The starting design is an antibody Fv modelled against a protein annotated as "enzymatic polyprotein endonuclease reverse", possibly just one domain of it. All structures and binding effects here are computational predictions, with no experimental measurement behind them.

Target: MTAPVLKYPDFNEEFKVNTDASDYAIGAVLSQKPVGNNRPIAYASRVLSRAEQNYKTTEKELLAIVWAVKHFRPYVYGTKFKIISDHKPLIWLFNVNDPGSRLIRWRLKLEEYDYEIIHKAG

Starting design: VH: EVQLVESGGNLVQPGGSLRLSCEVSGFTDSNDILSWVRQAPGQGLEWLSIIADDSLIRYAESVKDRFTISRPDSKNTLYLQMNSLRAEDTGTYFCARIEVEEGHGMDVWGQGTTVTVSS VL: DIQMTQSPSSLSASVGDRVTITCQASQDVGSNLNWYQQKPGKAPKLLIYGASNLHTGVSSKFSGSGSGTHFTLTISSLQPEDIATYYCQQFKHVPLSFGGGTKVEIK

The predicted pose of the binder on its target:
């Protein structure tokens, strides 16, 4: 069996959202960290629109985050959770105020959530 | 043990152009965030530019229309194209890596390359 | 742009002295402040990141504190190898501005 079995959420445990982007699609996994075991709760993906396929790499990666957090809102809203990315430029984008960046508008969509973004090499 | 080595510093006349290179060696990530910083003789450090990827490039206002940072698809070399050089561009130019996992410090620096703009 | 003001611009102290250098930001930068050491003729070296975190391989004689607009670098016991210029740098806002530096000498 190569795919993990989905688990019930434990709302006393911190959620994690892993995201990725490709030229054609974005994806995310909602999980919780069990000691010694992965605990996947839900998977989601969608195909990028024609306009979205023309976004630059960092734009697609940020879109994946914004979309995933909105998609998993019933699990993550009102509690602290982690967003995990292997795209280092996003870490910089989330920590530095860059008034010329149009990507800041997308970041503002996350303001109502209590998250921490973490780099993890792919 | 990431290492950065700058090259291309030279004597150039005002209005001239110069291209600096920064060779990156050791364990590197194509997503590493790189920056140029300069230091005029006897003066402090001045941040010039950062490149995070093809969509995240920023410049200090003092160089914005004259300098271009680039990093070809290969992650081995960072460039700084300097045009319309002025006497105040004289100094030592460093490349540096910005570490993002624990903070945003410039944790690896090259030894610098010297640019002199003089008639 | 955020102006970073370091004080003092230079100082002389005796071997073994506790040395304190300050950095003031013109706007709130939270904990987004780094400290660097630059010895004469050398490239800068990261000492402290995120206001108070010691960079790997850096002597614990260095410590950083502060948040918001006021930051301090402390050298607990000054030694000859600490002769250098020390710079703060904020990384909250582009441009990623450095302070003017504090030159530390031994008397």
């Amino acid at each position: 069996m190569t795919a993990p079995v989905l688990k019930y959420p434990d709302f006393n445990e911190e959620f994690k959202v892993n995201t990725d982007a490709s030229d054609y699609a974005i994806g995310a996994v909602l999980s919780q960290k069990p000691v010694g075991n992965n605990r996947p709760i839900a998977y989601a993906s969608r195909v990028l629109s024609r306009a979205e396929q023309n976004y630059k790499t960092t734009e697609k990666e940020l879109l994946a985050i914004v979309w995933a957090v909105k998609h998993f809102r019933p699990y993550v809203y009102g509690t602290k959770f982690k967003i995990i990315s292997d795209h280092k430029p996003l870490i910089w984008l989330f920590n530095v105020n860059d008034p010329g960046s149009r990507l800041i508008r997308w970041r503002l969509k996350l303001e109502e959530y209590d998250y921490e973004i973490i780099h993890k090499a792919g | 043990e990431v290492q950065l080595v700058e090259s291309g510093g030279n004597l150039v006349q005002p209005g001239g152009s110069l291209r600096l290179s920064c060779e990156v060696s050791g364990f590197t990530d194509s997503n590493d965030i790189l920056s140029w910083v300069r230091q005029a003789p006897g003066q402090g450090l001045e941040w010039l530019s950062i490149i995070a990827d093809d969509s995240l490039i920023r410049y200090a206002e003092s160089v914005k229309d004259r300098f271009t940072i680039s990093r070809p698809d290969s992650k081995n070399t960072l460039y700084l194209q300097m045009n319309s050089l002025r006497a105040e561009d004289t100094g030592t130019y460093f490349c540096a890596r910005i570490e993002v996992e624990e903070g945003h410090g410039m944790d690896v620096w090259g030894q610098g390359t010297t640019v002199t703009v003089s008639s | 742009d955020i102006q970073m003001t370091q004080s003092p611009s230079s100082l002389s102290a005796s071997v073994g002295d506790r040395v304190t250098i300050t950095c003031q930001a013109s706007q709130d930068v939270g904990s987004n402040l780094n400290w660097y050491q630059q010895k004469p003729g050398k490239a800068p070296k990261l000492l402290i990141y995120g206001a108070s975190n010691l960079h790997t391989g850096v002597s614990s004689k260095f410590s950083g504190s502060g948040s918001g607009t006021h930051f301090t670098l402390t050298i607990s016991s000054l030694q000859p190898e600490d002769i250098a210029t020390y710079y703060c740098q904020q990384f909250k806002h582009v441009p990623l501005s450095f302070g003017g530096g504090t030159k530390v000498e031994i008397k």

Binder residues are marked HC (heavy chain) or LC (light chain), and unmarked residues belong to the target. Numbering runs sequentially along each chain rather than by an antibody scheme. The HC loops gather around the helical residues Lys88, Pro89 and Trp92, reaching Lys56 and Thr58 through CDR-H2 and His119 through CDR-H3. CDR-L3 lies along the loop at Asn97. Each candidate is made from, and compared with, the best design so far, called the incumbent.

HC Ser55 in CDR-H2 rests against Lys56. What does HC S55A do?

Predicted binding is essentially unchanged, and the starting design stays. HC Ala55 still touches Lys56, although HC Leu56 leaves Thr58. The serine hydroxyl seems dispensable.

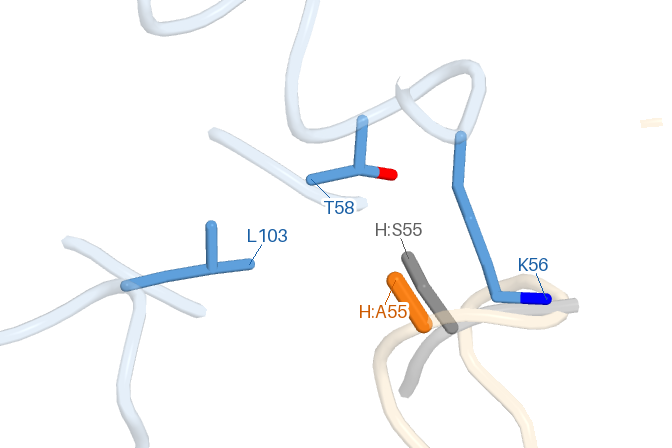
HC S55A is shown with Lys56, Thr58 and Leu103, with the old side chain gray, the new one orange and target residues blue. In every panel, a dashed line is a polar contact in that particular model; the discussion ignores those that don't recur across predictions.

HC Asn31 hydrogen-bonds to the Asp86 backbone and touches Lys88 and Pro89, HC Asp54 touches Lys56, and LC His93 touches Asn97. How do HC N31Q, HC D54E and LC H93Y fare?

They are computed to be neutral and are not kept. HC Gln31 bonds to His87 and the Lys88 backbone, HC Glu54 forms a salt bridge with Lys56, and LC Tyr93 stays against Asn97. LC Val94 loses its backbone bond to Asn97, so gains and losses may cancel.

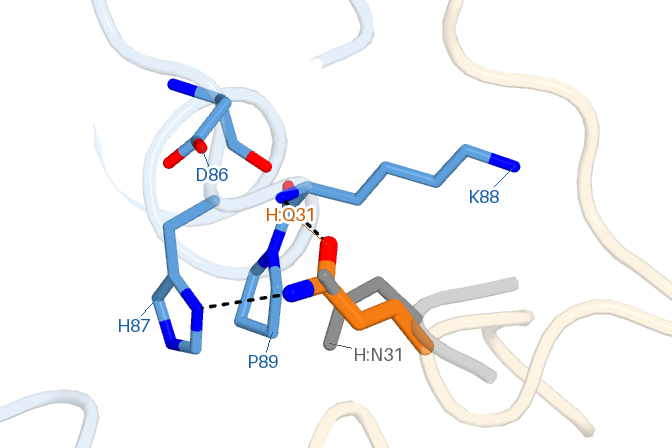
HC N31Q is shown with Asp86, His87, Lys88 and Pro89.

HC Asp54 touches Lys56, while in CDR-H3, HC Glu101 hydrogen-bonds to His119 and HC His104 lies against Trp92 and Asn95. What follows from HC D54E, E101D and H104D?

This candidate is predicted to improve binding and becomes the incumbent. HC Glu54 pairs with Lys56, HC Asp101 keeps the His119 bond, and HC Asp104 hydrogen-bonds to Asn95. HC Glu99 also gains a salt bridge with Lys88, and HC Ile33 meets Lys88 and Pro89. Better polar pairing is a plausible cause, though no single change can be credited.

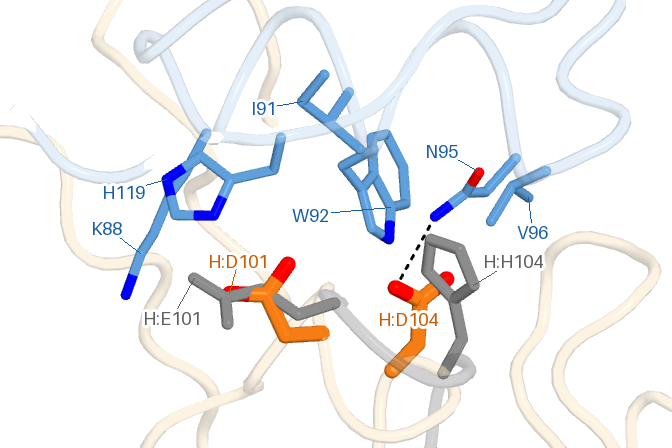
HC H104D and E101D are shown with Lys88, Trp92, Asn95, His119 and nearby residues.

HC Asn31 contacts the Asp86 backbone and Pro89, HC Ile33 touches Lys88, Pro89 and Trp92, and HC Leu56 touches Pro89, Leu93 and Leu103. What about HC N31M, I33E and L56F?

The set is computed to be strongly unfavorable and is dropped. No reliable binding arrangement emerges, so there are no contacts to interpret. Placing a charge at HC 33, against proline and tryptophan rings, is one possible cost.

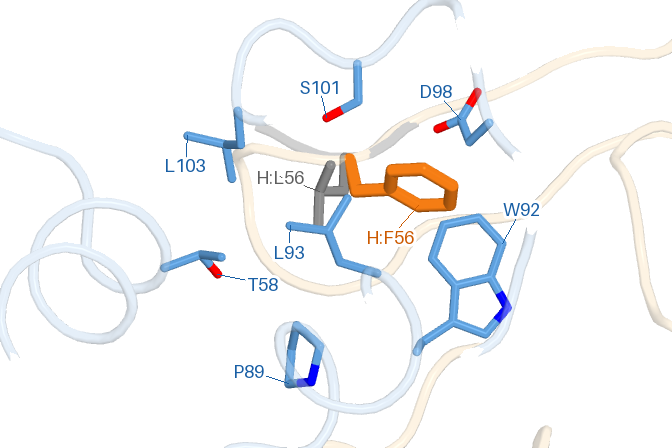
HC L56F is laid onto the earlier design's pose, near Pro89, Trp92, Leu93 and Leu103.

HC Arg58 forms a salt bridge with Asp98, and LC Asn32 in CDR-L1 grazes Asn95. LC Val94 touches Trp92 and Asp98 and shares a backbone bond with Asn97. What do HC R58Y, LC N32R and LC V94I bring?

Together they are computed to be favorable, and all are carried forward. HC Tyr58 lies against Trp92 and Pro99 and bonds to the Pro99 backbone, LC Arg32 bonds to the Asn95 backbone, and LC Ile94 touches Trp92 and Val96. Fuller coverage of this nonpolar patch may outweigh the lost polar links, including the salt bridges from HC Arg58 to Asp98 and HC Asp32 to Lys88.

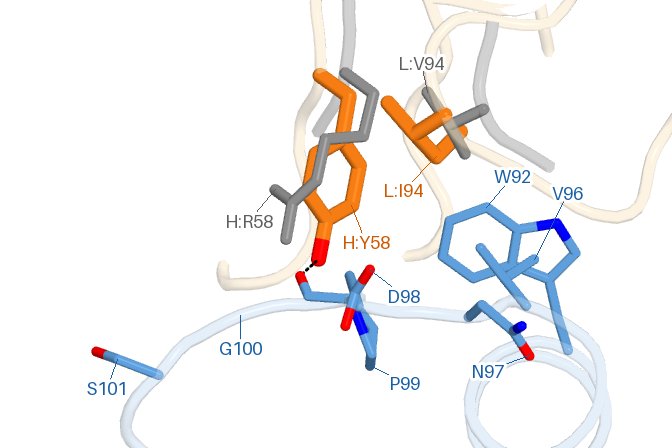
HC R58Y and LC V94I are shown with Trp92 and the stretch from Val96 to Ser101.

HC Ala52 sits against Pro89 and Trp92, LC Arg32 bonds to the Asn95 backbone, and LC Lys92 touches Asn97 and pairs with its backbone. How do HC A52S, LC R32K and LC K92R compare?

They are predicted to impair binding, so the incumbent stands. Both LC backbone-directed bonds survive, but HC Ser52 loses Trp92 and LC Arg92 no longer nestles against Asn97. A hydroxyl may suit the nonpolar surroundings of HC 52 poorly.

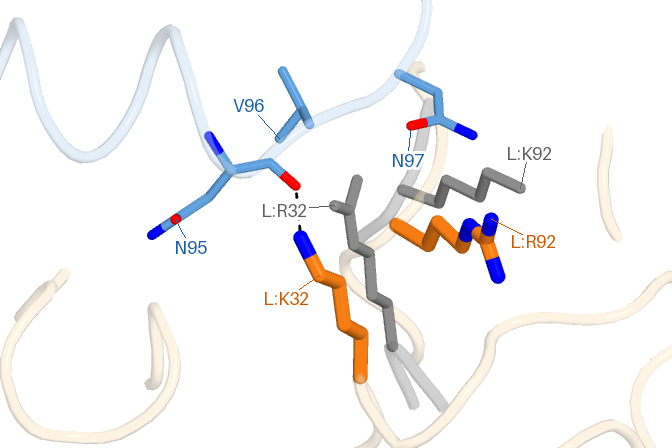
LC K92R and R32K are shown with Asn95, Val96 and Asn97.

HC Leu56 touches Leu93 and Leu103, HC Tyr58 covers Trp92 and Pro99, and LC Arg32 bonds to Asn95. What happens with HC L56F, HC Y58V and LC R32L?

Predicted binding is severely impaired, and the candidate is discarded. HC Phe56 reaches further, adding Thr58, Leu62 and Arg102, but HC Val58 only brushes its partners. LC Leu32 has no lasting contact, and HC Asp104 also lets go of Asn95. Uncovering Trp92, Pro99 and Asn95 probably costs more than the phenyl ring adds.

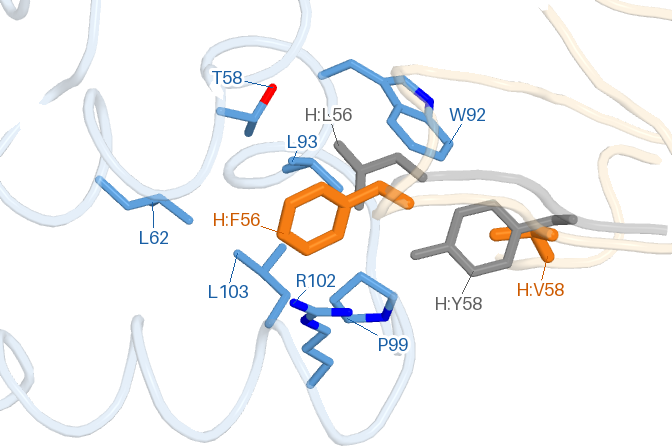
HC L56F and Y58V are shown with Thr58, Leu62, Trp92, Leu93, Pro99 and nearby residues.

HC Leu56 touches Leu93 and Leu103, HC Glu99 pairs with Lys88, and HC Asp104 bonds to Asn95. Where do HC L56F, E99Q and D104T lead?

The combination is computed to be unfavorable and is not adopted. HC Phe56 contacts Thr58, Leu62 and Leu93, while HC Gln99 disengages and HC Thr104 merely skims Trp92. Removing both carboxylates may be the cost, even though HC Asp32 picks up Lys88.

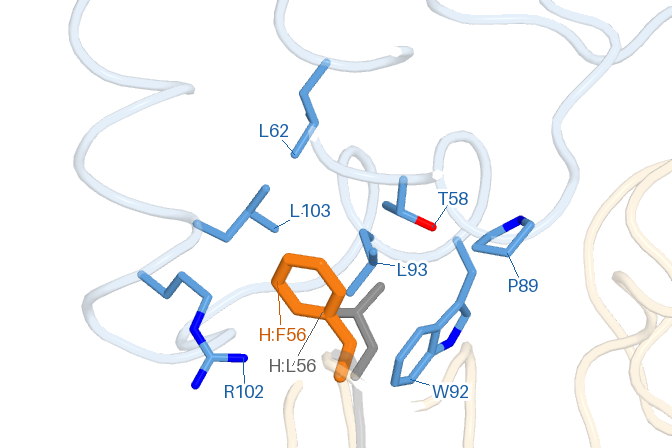
HC L56F is shown with Thr58, Leu62, Leu93, Leu103 and nearby residues.

HC Asp101 leans on His119 and hydrogen-bonds to it. What does HC D101Q do alone?

It is predicted to impair binding, and the aspartate stays. HC Gln101 bonds to both the side chain and backbone of His119, yet Lys88 trades HC Glu99 for HC Asp32, and HC Ile33 leaves Pro89. The longer, neutral side chain may shift CDR-H3 or weaken its attraction to Lys88.

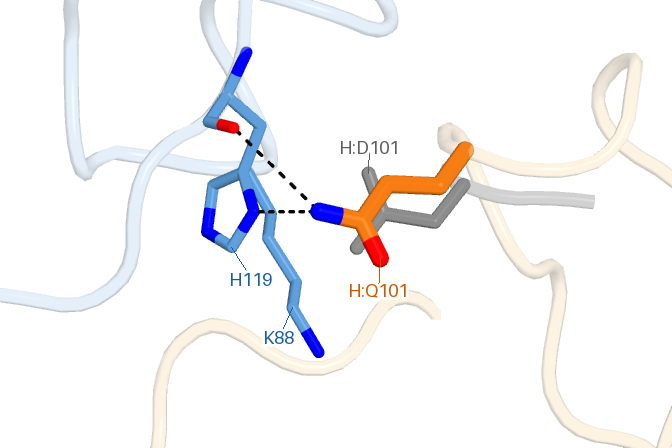
HC D101Q is shown with Lys88 and His119.

HC Ile50 rests on Trp92, HC Glu99 pairs with Lys88, and HC Asp101 bonds to His119. What is the effect of HC I50D, E99D and D101N?

The computed effect is unfavorable, and none is retained. HC Asp50 still touches Trp92, but puts a charge against its ring. HC Asp99 seems too short to hold Lys88, and HC Asn101 scarcely meets His119. Any of these could contribute.

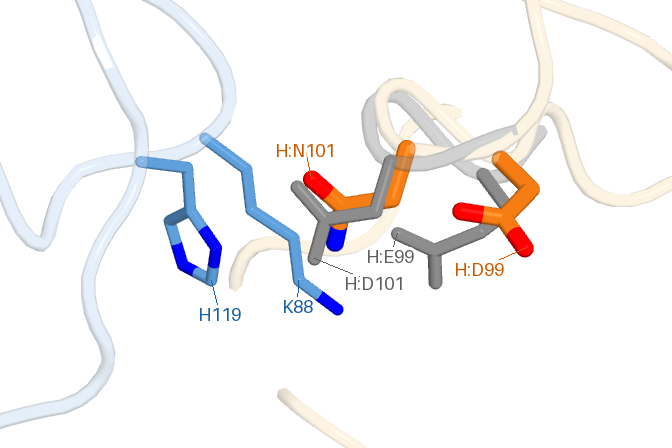
HC D101N and E99D are shown with Lys88 and His119.

HC Asp29 has no persistent contact, HC Glu54 forms a salt bridge with Lys56, and HC Ile98 grazes Trp92. How do HC D29E, E54I and I98L turn out?

Predicted binding is about level, leaving the incumbent in place. HC Glu29 stays disengaged, HC Ile54 touches Lys56 without a charge pair, and HC Leu98 settles against Trp92. Either the salt bridge matters little or the new packing offsets its loss.

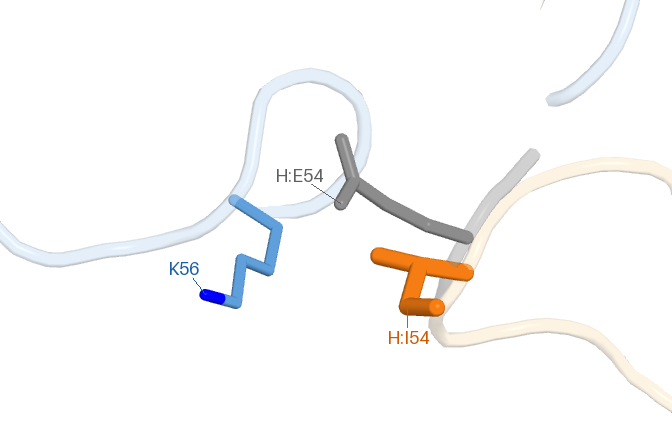
HC E54I is shown with Lys56.

LC Lys92 lies against Asn97 and shares a backbone bond with it. What does LC K92R do by itself?

It is computed to make little difference and is not kept. The backbone bond persists, while HC Tyr58 shifts from Pro99 to Asp98. This suggests that the earlier setback involving LC K92R owed more to HC A52S, LC R32K or the combination.

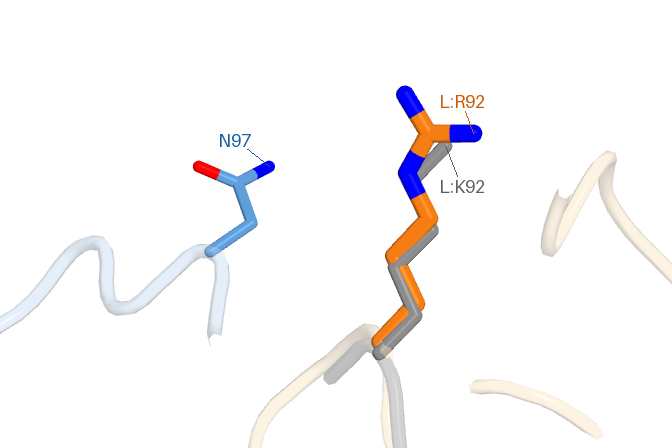
LC K92R is shown with Asn97.

LC Phe91 in CDR-L3 makes only glancing contact with Val96. What comes of LC F91V?

The change is predicted to improve binding and gives a new incumbent. LC Val91 is just as marginal a contact, and LC Arg32 now rests against Asn95 instead of bonding to its backbone. The contacts do not explain the gain, though a smaller side chain might let neighboring loops settle.

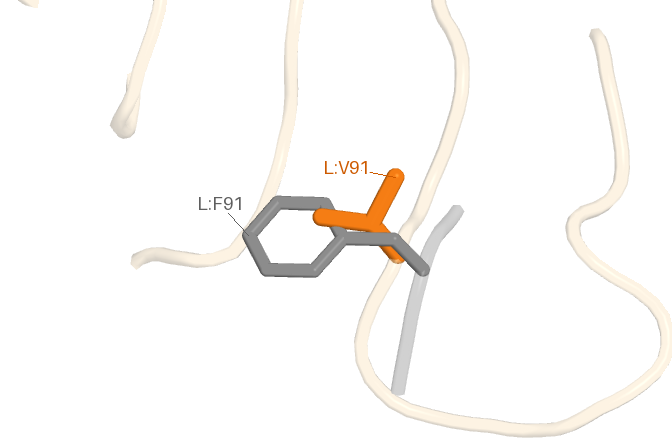
LC F91V is shown, with no target residue close enough to be drawn.

HC Val100 sits among Lys88, Ile91, Trp92 and His119, LC Arg32 touches Asn95, and LC Ile94 touches Trp92. What about HC V100F, LC R32N and LC I94Y?

They are computed to be highly unfavorable and are set aside. The modelling yields no trustworthy pose. Two large aromatic rings may crowd Trp92, but that remains a guess.

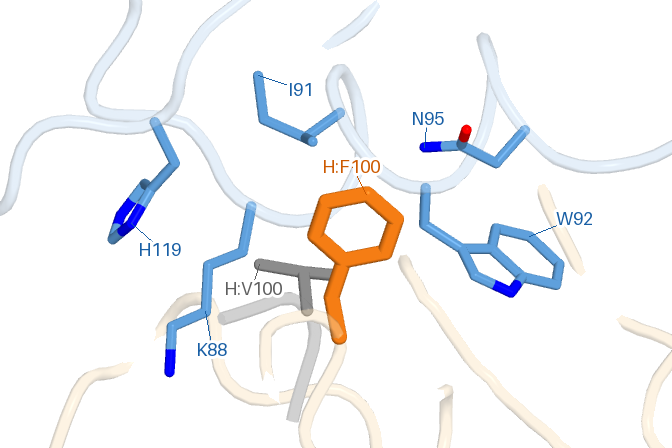
HC V100F is shown with Lys88, Ile91, Trp92, Asn95 and His119.

HC Leu56 touches Thr58, Pro89 and Leu93, HC Glu99 pairs with Lys88, and HC Asp104 touches Trp92 and bonds to Asn95. How do HC L56M, E99Q and D104L perform?

This candidate is predicted to impair binding and goes no further. HC Met56 touches Pro89, Leu93 and Leu103, but HC Gln99 loses Lys88 and HC Leu104 keeps only Trp92. As before, removing both acids accompanies a decline, which points toward their polar contacts.

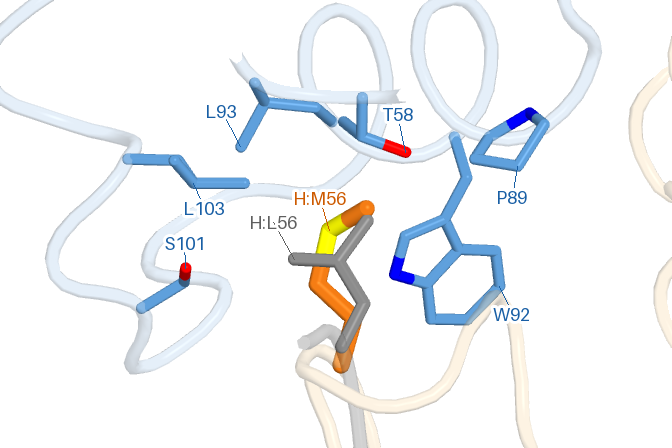
HC L56M is shown with Thr58, Pro89, Leu93, Leu103 and nearby residues.

HC Asp104 bonds to Asn95, LC Lys92 pairs with the Asn97 backbone, and LC Ile94 touches Trp92. What results from HC D104W, LC K92T and LC I94L?

A large impairment of binding is predicted, so the incumbent remains. HC Trp104 touches Trp92 and Asn95 without the hydrogen bond, LC Thr92 slips from Asn97, and LC Leu94 touches Trp92 and Val96. HC Tyr58 also loses Pro99. Added bulk may displace the binder along this loop.

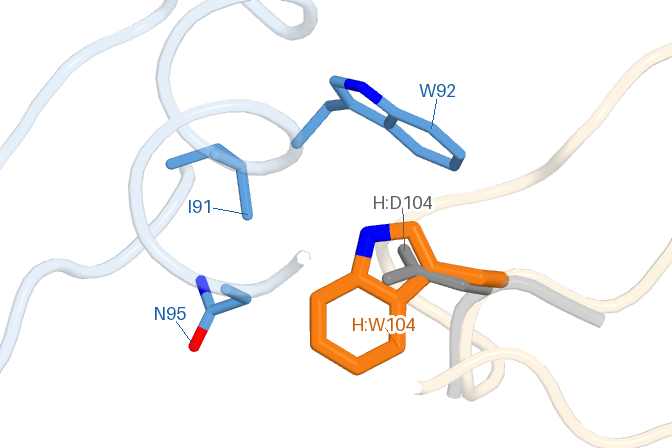
HC D104W is shown with Ile91, Trp92 and Asn95.

HC Leu56 touches Thr58, Pro89 and Leu93, LC Arg32 touches Asn95, and LC Ile94 touches Trp92. What do HC L56V, LC R32F and LC I94V do?

They are computed to be roughly neutral and are not adopted. HC Val56 meets Thr58 and Trp92, LC Phe32 stays against Asn95, and LC Val94 keeps Trp92. Smaller aliphatic residues seem tolerated at HC 56 and LC 94, and LC 32 may not need a charge.

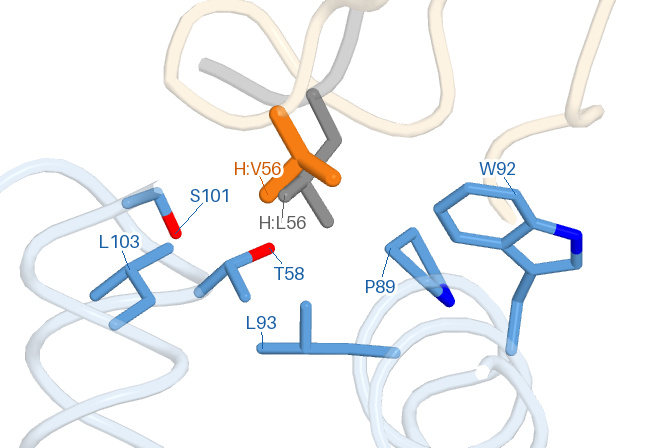
HC L56V is shown with Thr58, Pro89, Trp92, Leu93 and nearby residues.

The best design overall carries HC D54E, R58Y, E101D and H104D with LC N32R, F91V and V94I. It is predicted to bind far better than the start, with a confidently modelled interface.

Final design: VH: EVQLVESGGNLVQPGGSLRLSCEVSGFTDSNDILSWVRQAPGQGLEWLSIIADESLIYYAESVKDRFTISRPDSKNTLYLQMNSLRAEDTGTYFCARIEVDEGDGMDVWGQGTTVTVSS VL: DIQMTQSPSSLSASVGDRVTITCQASQDVGSRLNWYQQKPGKAPKLLIYGASNLHTGVSSKFSGSGSGTHFTLTISSLQPEDIATYYCQQVKHIPLSFGGGTKVEIK

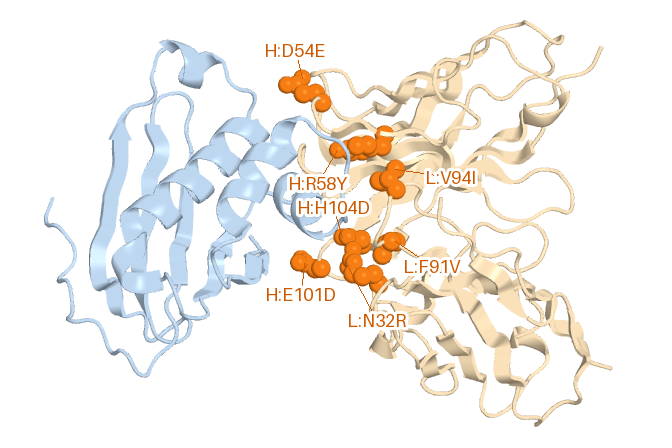
The final complex is shown with the target pale blue, the binder pale orange and side chains that differ from the start as orange spheres.

The predictions favor a nonpolar collar around Pro89, Trp92 and Leu93, built from modest aliphatic side chains at HC 33, 50, 52, 56 and 100 and LC 94, with HC Tyr58 extending it to Pro99. Around that collar they favor acids of the right reach: HC Glu99 for Lys88, HC Asp101 for His119 and HC Asp104 for Asn95. HC Asp53 bonds to Thr58 but is untested. The light chain does best with a small residue at LC 91 and with lysine or arginine at LC 92 keeping the backbone bond to Asn97. HC 54, HC 55 and LC 32 appear to allow some variety.

The predictions argue against charges or new large rings in the collar, shrinking HC Tyr58, and neutralizing the CDR-H3 acids. Most of these warnings come from grouped changes, and only the benefit of LC F91V and the cost of HC D101Q are computed in isolation.